# A histidine-lined site and the nanobody loop that reads it

Histidine is the residue to notice first on this target. Three of them help form the binding site, where they can hydrogen-bond, stack against rings or sit beside an acid. Around them lie two arginines, several acids and a loop with an exposed phenylalanine. The target is a DinB-like domain-containing protein from Bacteroidota, and the sequence shown may be one domain of it.

Target sequence: MTTTTAPELFVKMILDRWYASIANCDTLLNSLTDETLQKEIAPGKNRGIYLLGHLIAVHDDLLILLDMGGKLYPELNEPFIKFPDKAVQQLPTVSELRTFWVKQSEVIKQKFDKLKPEEWFEKHTAVNAEDFEKEPHRNKLNIVVTRTSHLQYHLGQLQLLK

The binder is a nanobody, a single antibody domain that reaches its target mainly through three loops. Numbering is sequential along each chain, not an antibody scheme.

Starting binder sequence: EVQLLESGGGLVQAGDSLRLSCAASGRTSSIKAIGWFRQAPGKEREFVAAIRLKGGETYYADSVKGRFTISRDNAKNTVYLQMNSLKPEDTAIYYCAAQEGIFDYDFYYPGDFDYWGQGTQVTVSS

Predicted structure:
Amino acid sequence: MTTTTAPELFVKMILDRWYASIANCDTLLNSLTDETLQKEIAPGKNRGIYLLGHLIAVHDDLLILLDMGGKLYPELNEPFIKFPDKAVQQLPTVSELRTFWVKQSEVIKQKFDKLKPEEWFEKHTAVNAEDFEKEPHRNKLNIVVTRTSHLQYHLGQLQLLK
Amino acid sequence: EVQLLESGGGLVQAGDSLRLSCAASGRTSSIKAIGWFRQAPGKEREFVAAIRLKGGETYYADSVKGRFTISRDNAKNTVYLQMNSLKPEDTAIYYCAAQEGIFDYDFYYPGDFDYWGQGTQVTVSS
């Protein structure tokens, strides 16, 4: 049994939740047809394609927030971040979004593997040093916590399509 | 089902003030935050301000900080946007939106708002 430091342990606990959530989403997306993803999750609510594109675009912001390079799919920002569903007419296809999802998930894992445990407790890029001194929980690891929660929330919405 | 009813838009001069109202009705107990977005012709809908209904924390886009104030009337499920020192670039349709989930107070994405009003026009002439 190797001795694990507290930062190493907390990072592992939180990243394990992220990877499990990604895997759950993979499983669900593979169980849904492209046609089904075009449907609203309930009358008047977001469509599956919007939620998928939204998750991809939000996860691209994660790269920015963690100072891990630039966005992979900056073109998704307008239809899936800045506008609500149905406000933008031209969207990528479900097939394209599935490809983006898989590639992005792999890139994020590679980037996560490069951060040392202590670096996860540094401030994220959207909080200044003064605010971080007062609120040290606004660190890079907490970004993963919040985005895992965000992913699970939309994963629950997507379940309504089954 | 939640319904959001906006009011208070209009035509004003640069430097004037205007107060928008957003009344929420229906199953409002599940609502965690109410915010304002705006959209100028040919532009993307952008975040303006939001307030958490529990705790009352407020958040503002950089472009409106110091000029706009979001507030809540606890008794009426109504949220207000006080817009002071209005500029021509503030001209837009202003949308009230409500969020059932709260994921991160640093960021407000339109896709995470579950209910939307129909919008109210604010026009600021120079």
């Amino acid at each position: 049994m190797t001795t694990t430091t507290a930062p190493e342990l907390f990072v592992k606990m939180i990243l394990d939740r992220w990877y499990a959530s990604i895997a759950n989403c993979d499983t669900l997306l593979n169980s849904l047809t492209d046609e089904t993803l075009q449907k609203e999750i309930a009358p008047g609510k977001n469509r599956g394609i919007y939620l998928l594109g939204h998750l991809i675009a939000v996860h691209d912001d994660l790269l920015i927030l963690l100072d891990m390079g630039g966005k992979l799919y900056p073109e998704l920002n307008e239809p899936f971040i800045k506008f609500p569903d149905k406000a933008v007419q031209q969207l990528p296809t479900v097939s394209e979004l599935r490809t983006f999802w898989v590639k992005q998930s792999e890139v994020i894992k590679q980037k996560f593997d490069k951060l040392k445990p202590e670096e996860w407790f540094e401030k994220h890029t959207a909080v200044n040093a003064e605010d971080f001194e007062k609120e040290p929980h606004r660190n890079k690891l907490n970004i993963v916590v919040t985005r895992t929660s965000h992913l699970q929330y939309h994963l629950g919405q997507l379940q309504l399509l089954k | 089902e939640v319904q959001l009813l906006e009011s208070g838009g209009g035509l004003v001069q640069a430097g004037d003030s205007l107060r928008l109202s957003c009344a929420a009705s229906g199953r409002t107990s599940s609502i965690k935050a109410i915010g304002w977005f705006r959209q100028a012709p040919g532009k993307e809908r952008e975040f303006v301000a939001a307030i958490r209904l529990k705790g009352g924390e407020t958040y503002y886009a950089d472009s409106v900080k110091g000029r706009f104030t979001i507030s809540r009337d606890n008794a009426k499920n109504t949220v207000y946007l006080q817009m002071n020192s209005l500029k021509p670039e503030d001209t837009a349709i202003y949308y009230c939106a409500a969020q059932e989930g709260i994921f991160d107070y640093d960021f407000y994405y339109p896709g995470d708002f579950d209910y939307w009003g129909q919008g109210t026009q604010v026009t600021v002439s120079s």

Every structure and every binding effect described here is computed; nothing was measured.

The histidines are the target's His54, His150 and His154. In the starting model the binder's third loop, CDR3, covers them, while framework residues such as Glu44 and Arg45 lie near the target's Lys82 and Pro84. Each trial alters the running best, which at first is the starting design.

## The histidine cluster

Trial 1 makes three swaps in CDR3: glutamate 100 to phenylalanine, aspartate 106 to glutamine and aspartate 112 to histidine. Glu100 only grazes the target's Tyr153. Asp106 hydrogen-bonds to His124 and forms a salt bridge with Arg138, and Asp112 hydrogen-bonds to all three histidines. Together the swaps are predicted to impair binding greatly, so the starting design stays the running best. The model gives no dependable placement for the variant. One likely factor is the loss of two negative charges, one facing an arginine and one among histidines, though the trial cannot separate the swaps.

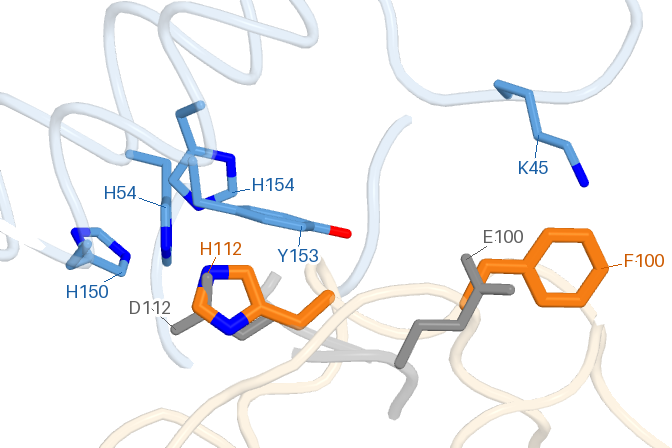
Glutamate 100 to phenylalanine and aspartate 112 to histidine, near target residues His54, His150, Tyr153 and His154, with the old side chain gray, the new one orange and the target blue. Only one of the repeated predictions is pictured each time, with dashes for its possible hydrogen bonds; the text counts only contacts that most of the models share.

## The Phe83 loop and Asp61

Trial 2 swaps tyrosine 105 to leucine, phenylalanine 107 to glutamate and proline 110 to alanine, all in CDR3. Tyr105 has no steady contact with the target. Phe107 rests against Leu65 and Ala126, and Pro110 lies along Ile81, Lys82, Phe83 and Pro84. The combination is predicted to strengthen binding greatly, and all three swaps carry forward. Leu105 now lies against Thr146, Arg147 and His150, and its backbone hydrogen-bonds to Arg147. Ala110 pairs backbone to backbone with Ile81 and still meets Phe83. Glu107 finds no steady partner, and the salt bridge from Glu44 to Lys82 is lost. The new contacts at 105 and 110 probably help, but no single swap can take the credit.

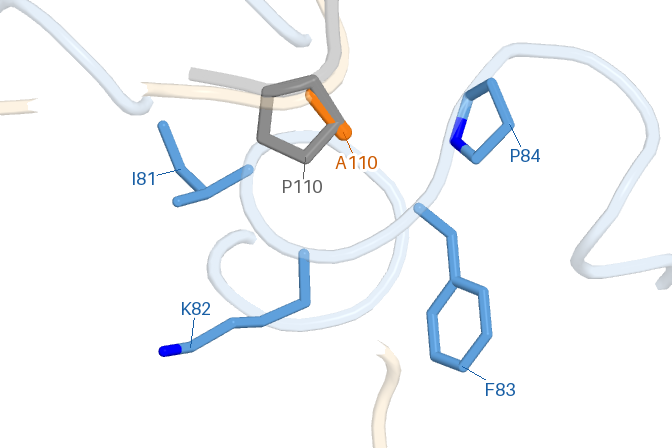
Proline 110 to alanine, beside target residues Ile81, Lys82, Phe83 and Pro84.

Trial 3 swaps phenylalanine 103 to tyrosine, aspartate 104 to valine and tyrosine 109 to phenylalanine, again in CDR3. Phe103 stacks against His150 and Tyr153, while Asp104 just brushes Thr146. Tyr109 nestles against His54, Val58 and Ile81 and hydrogen-bonds to Asp61. Binding is predicted to weaken greatly, and the running best is unchanged. No reliable arrangement emerges from the model. Phenylalanine at 109 has no hydroxyl with which to keep the bond to Asp61, which may be part of the cost.

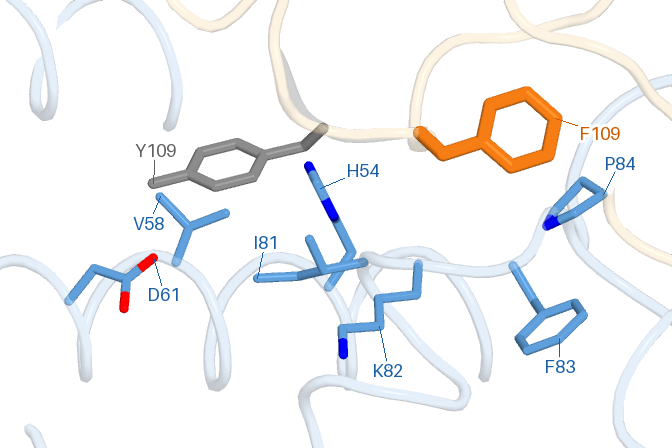
Tyrosine 109 to phenylalanine, among target residues His54, Val58, Asp61 and Ile81.

Trial 4 swaps aspartate 106 to leucine, alanine 110 to tryptophan and glycine 111 to threonine. Asp106 holds His124 and Arg138 as before. Ala110 keeps its backbone pairing with Ile81 and its contact with Phe83, and the backbone of the neighboring Gly111 hydrogen-bonds to Tyr50. This set, too, is predicted to impair binding greatly, and none of it is kept. The interface cannot be placed with confidence. Leucine cannot replace the charge of Asp106, a plausible contributor, but the bulk added at 110 and 111 is tested at the same time.

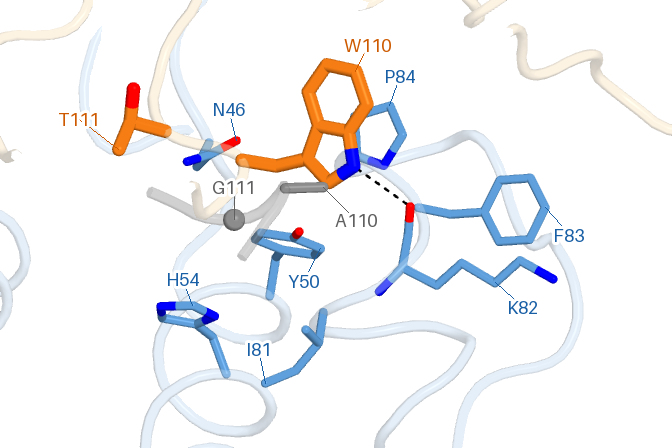
Alanine 110 to tryptophan and glycine 111 to threonine, near target residues Asn46, Tyr50, Ile81 and Phe83.

## The arginine side

Trial 5 swaps glycine 55 to serine in the second loop, CDR2, along with leucine 105 to phenylalanine and aspartate 106 to tyrosine in CDR3. Gly55 has no steady contact. Leu105 covers Thr146, Arg147 and His150 and has its backbone bond to Arg147; Asp106 bridges to Arg138 and hydrogen-bonds to His124. The variant is predicted to bind less well, and the running best stands. Phe105 keeps its neighbors and adds Val58, but its backbone bond is gone. Tyr106 lies against Arg138 without a salt bridge, as expected of a neutral side chain, and this may account for some of the loss.

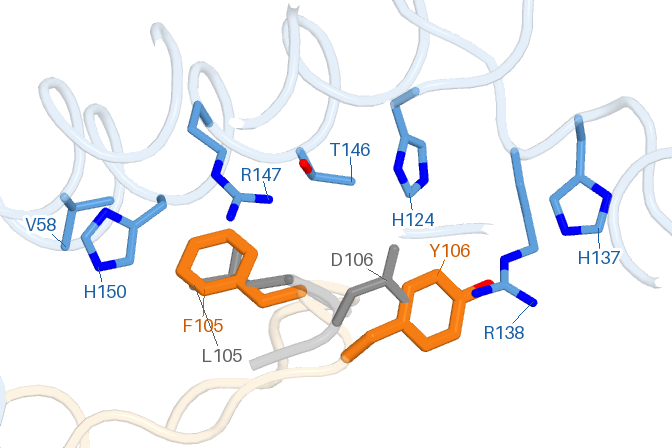
Leucine 105 to phenylalanine and aspartate 106 to tyrosine, near target residues His124, Arg138, Thr146 and Arg147.

Trial 6 swaps serine 29 to phenylalanine in the first loop, CDR1, leucine 105 to glutamate and alanine 110 to proline. Ser29 is without a steady contact, Leu105 spans Thr146, Arg147 and His150, and Ala110 pairs with Ile81 and touches Phe83. The prediction is a large weakening of binding, so the running best remains. The variant's interface is left unresolved. Glutamate at 105 gives up leucine's nonpolar surface, a possible cost, while the return of proline at 110 cannot be judged separately.

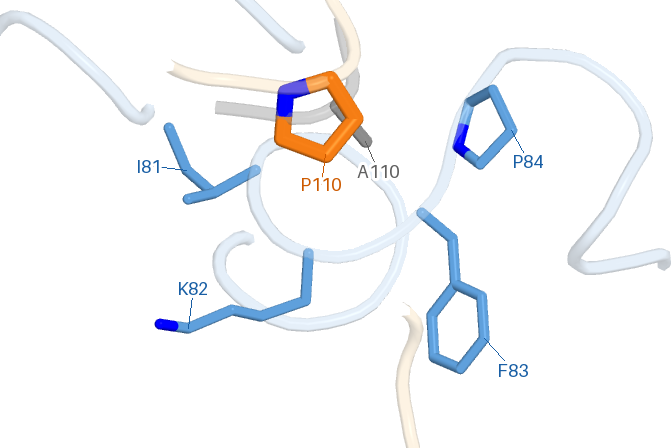
Alanine 110 to proline, beside target residues Ile81, Lys82, Phe83 and Pro84.

## Back to the histidines, with Lys45 and Asp61

Trial 7 swaps glycine 101 to isoleucine, aspartate 112 to leucine and tyrosine 115 to arginine, all in CDR3. Gly101 skims Tyr153, Asp112 hydrogen-bonds to the three histidines, and Tyr115 hydrogen-bonds to Lys45. These swaps are predicted to impair binding greatly, and they are dropped. Leu112 merely skirts His154, while Ile101 and Arg115 have no steady contact. Framework contacts from Gln39 and Arg45 to Phe83 also disappear, although Phe103 gains Ser149. Leucine cannot hydrogen-bond to the histidines through its side chain, which probably contributes.

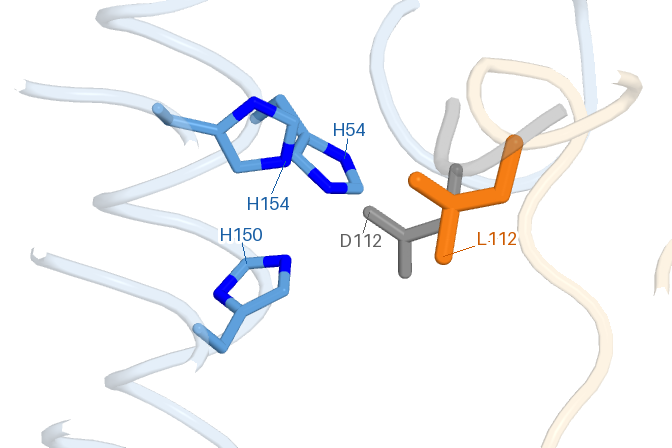
Aspartate 112 to leucine, facing target residues His54, His150 and His154.

Trial 8 swaps tyrosine 109 to serine, alanine 110 to phenylalanine and tyrosine 115 to valine. Tyr109 fills the space by His54, Val58 and Ile81 and bonds to Asp61. Ala110 has its Ile81 pairing and Phe83 contact, and Tyr115 its hydrogen bond to Lys45. A large loss of binding is predicted, leaving the running best as it was. The model does not settle on a trustworthy interface. Serine keeps a hydroxyl but lacks tyrosine's ring, so lost aromatic contact at 109 is one likely reason among three changes.

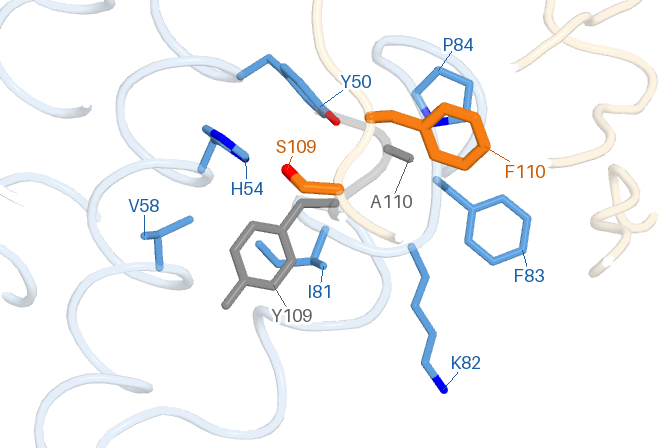
Tyrosine 109 to serine and alanine 110 to phenylalanine, near target residues His54, Val58, Asp61's neighbor Ile81, and Phe83.

## His124 and Arg138

Trial 9 swaps isoleucine 31 to threonine in CDR1, glutamate 57 to serine in CDR2 and aspartate 106 to tyrosine in CDR3. Neither Ile31 nor Glu57 has a steady contact, whereas Asp106 holds Arg138 and His124. The set is predicted to weaken binding, and the running best is retained. Thr31 and Ser57 remain without steady contacts, and Tyr106 only skims His124, Arg138 and Arg147. The missing negative charge at 106 is the likeliest cause, but two other swaps accompany it.

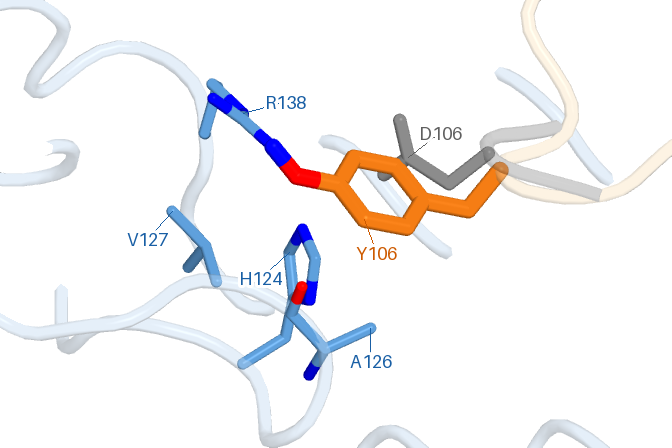
Aspartate 106 to tyrosine, near target residues His124, Ala126, Val127 and Arg138.

Trial 10 swaps phenylalanine 103 to glutamate, alanine 110 to glutamate and aspartate 112 to tyrosine. Phe103 stacks on His150 and Tyr153, Ala110 sits by Ile81 and Phe83, and Asp112 serves the three histidines. Binding is predicted to suffer a large loss, and no swap is adopted. The placement is too uncertain to read contacts from. Glutamate at 103 removes an aromatic ring from beside two others, which may matter, though its share is unknown.

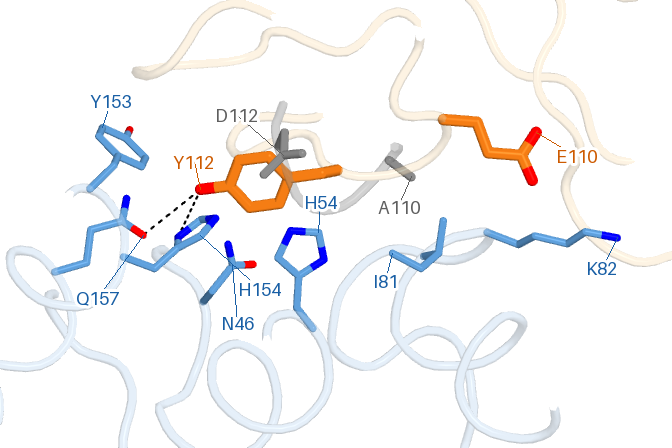
Alanine 110 to glutamate and aspartate 112 to tyrosine, near target residues His54, Ile81, Tyr153 and His154.

Trial 11 makes one swap, aspartate 106 to tyrosine, at the CDR3 position that bonds to His124 and bridges to Arg138. Alone, it is predicted to impair binding, and aspartate stays in the running best. Tyr106 makes only slight contact with His124, His137, Arg138 and Asn142. Because nothing else changes, the loss belongs to this position, and the likely reason is that tyrosine has no negative charge to offer Arg138.

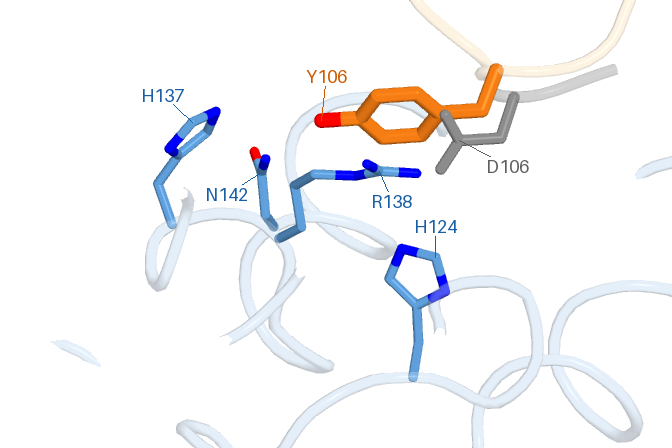
Aspartate 106 to tyrosine, near target residues His124, His137, Arg138 and Asn142.

## Lys45, Thr146 and Tyr153

Trial 12 swaps alanine 110 to isoleucine, aspartate 114 to glycine and tyrosine 115 to glycine. Ala110 pairs with Ile81 and meets Phe83, Asp114 lightly touches Tyr153 and Gln157, and Tyr115 bonds to Lys45. The trio is predicted to impair binding greatly, and the running best holds. The binder shifts on the target: Ile110 moves against His54, Ile81 and His154, framework residue Phe47 reaches Pro84 and Ala87, and Gln39 leaves Phe83. Neither glycine makes a steady contact, as might be expected once the side chains are gone.

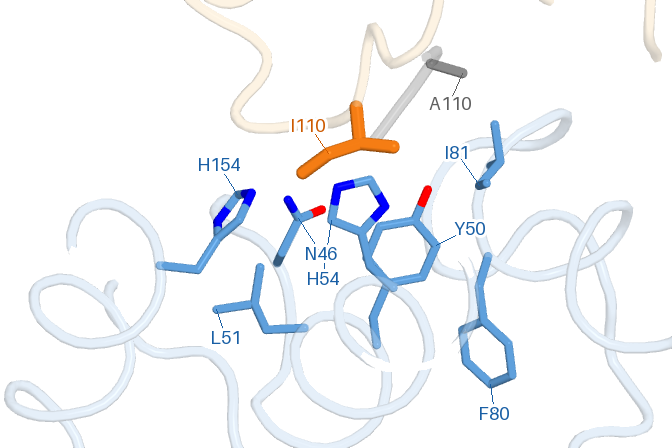
Alanine 110 to isoleucine, near target residues Tyr50, His54, Ile81 and His154.

Trial 13 makes a single swap, aspartate 104 to glutamine, in the part of CDR3 where Asp104 grazes Thr146. It is predicted to weaken binding, so aspartate is kept. Gln104 grazes the same threonine, and the contacts do not explain the loss.

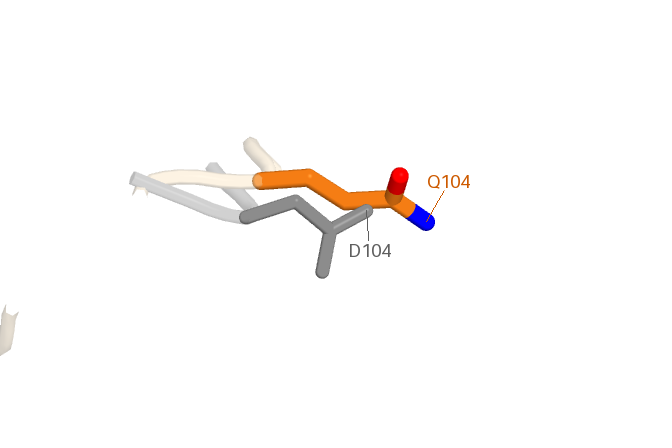
Aspartate 104 to glutamine, with no target residue close enough to be drawn.

Trial 14 swaps glycine 101 to serine, phenylalanine 103 to asparagine and aspartate 112 to leucine. Gly101 lightly meets Tyr153, Phe103 stacks on that tyrosine and His150, and Asp112 bonds to the histidine trio. The combination is predicted to impair binding greatly, and the running best survives intact. No firm interface is modelled. Asparagine lacks the aromatic ring of Phe103, a probable cost that cannot be separated from the others.

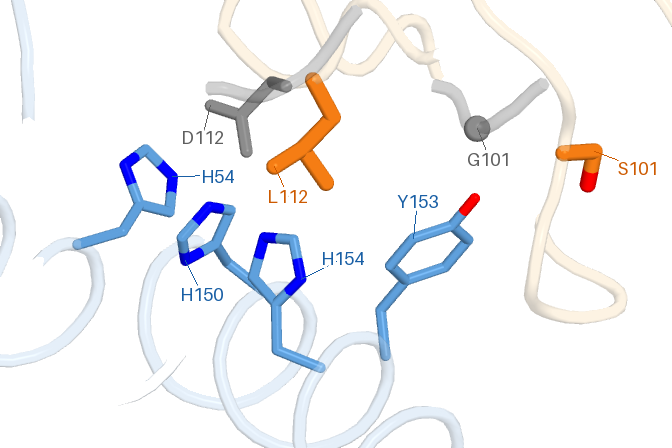
Glycine 101 to serine and aspartate 112 to leucine, laid onto the earlier design's pose, near target residues His54, His150, Tyr153 and His154.

Trial 15 makes one swap, glycine 101 to alanine, at the CDR3 position that skims Tyr153. It is predicted to improve binding, and Ala101 joins the running best. The new side chain rests against Tyr153. Elsewhere, Glu1 at the start of the framework gains a salt bridge with Lys45, and Tyr109 now also lies against Asp61. Alanine's small nonpolar methyl group probably accounts for the added contact with Tyr153.

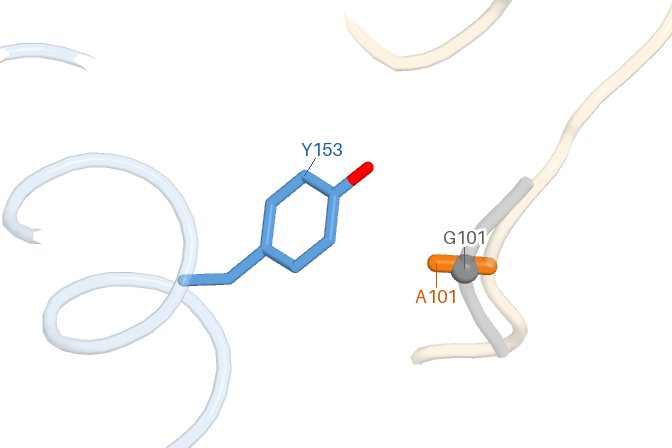
Glycine 101 to alanine, beside target residue Tyr153.

Trial 16 swaps aspartate 104 to glutamate, leucine 105 to phenylalanine and alanine 110 to leucine. Asp104 brushes Thr146, Leu105 covers Thr146, Arg147 and His150 with a backbone bond to Arg147, and Ala110 pairs with Ile81 beside Lys82 and Phe83. Binding is predicted to weaken greatly, and the running best is unchanged. The binder sits differently on the target. Glu104 loses its slight contact and Phe105 its backbone bond, yet Leu110 keeps every contact alanine had. These local changes do not fully explain so large a loss.

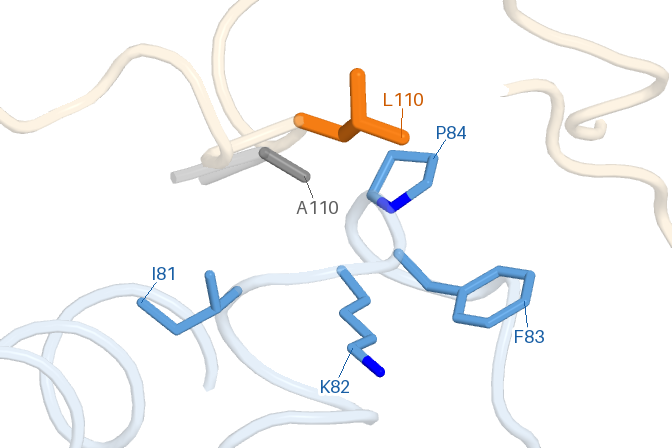
Alanine 110 to leucine, beside target residues Ile81, Lys82, Phe83 and Pro84.

The overall best is therefore the design from trial 15, with Ala101, Leu105, Glu107 and Ala110. It is predicted to bind far better than the starting design.

Final binder sequence: EVQLLESGGGLVQAGDSLRLSCAASGRTSSIKAIGWFRQAPGKEREFVAAIRLKGGETYYADSVKGRFTISRDNAKNTVYLQMNSLKPEDTAIYYCAAQEAIFDLDEYYAGDFDYWGQGTQVTVSS

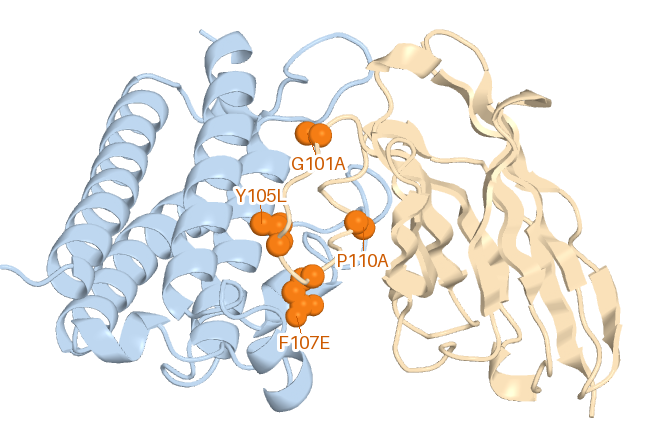
The whole final complex, target pale blue and binder pale orange, with the side chains that differ from the start as orange spheres.

## What this target wants from a binder

The predictions favor a CDR3 that places acids and rings with care. The clearest need is aspartate at 106, facing Arg138 and His124: tyrosine alone weakens predicted binding, and sets containing glutamine or leucine also fare worse. Aspartate at 112 suits the three histidines, and every set that replaces it does much worse, although it is never tested alone.

Tyrosine at 109 appears to need both its ring, for His54, Val58 and Ile81, and its hydroxyl, for Asp61. An aromatic side chain at 103 fits beside His150 and Tyr153, and tyrosine at 115 can bond to Lys45; both lessons rest on combined swaps.

Small side chains are favored at two places. Alanine at 101 beats glycine in a direct comparison, while isoleucine and serine appear only in losing sets. Alanine at 110 belongs to a winning set, and every set that replaces it, whether with something bulky, charged or proline, does much worse. Leucine at 105 looks favorable beside Thr146 and Arg147, again without isolation. Aspartate at 104 is worth keeping over glutamine, for reasons the contacts do not show. What to avoid, on these predictions, is giving up the acids at 106 and 112 or adding bulk at 110.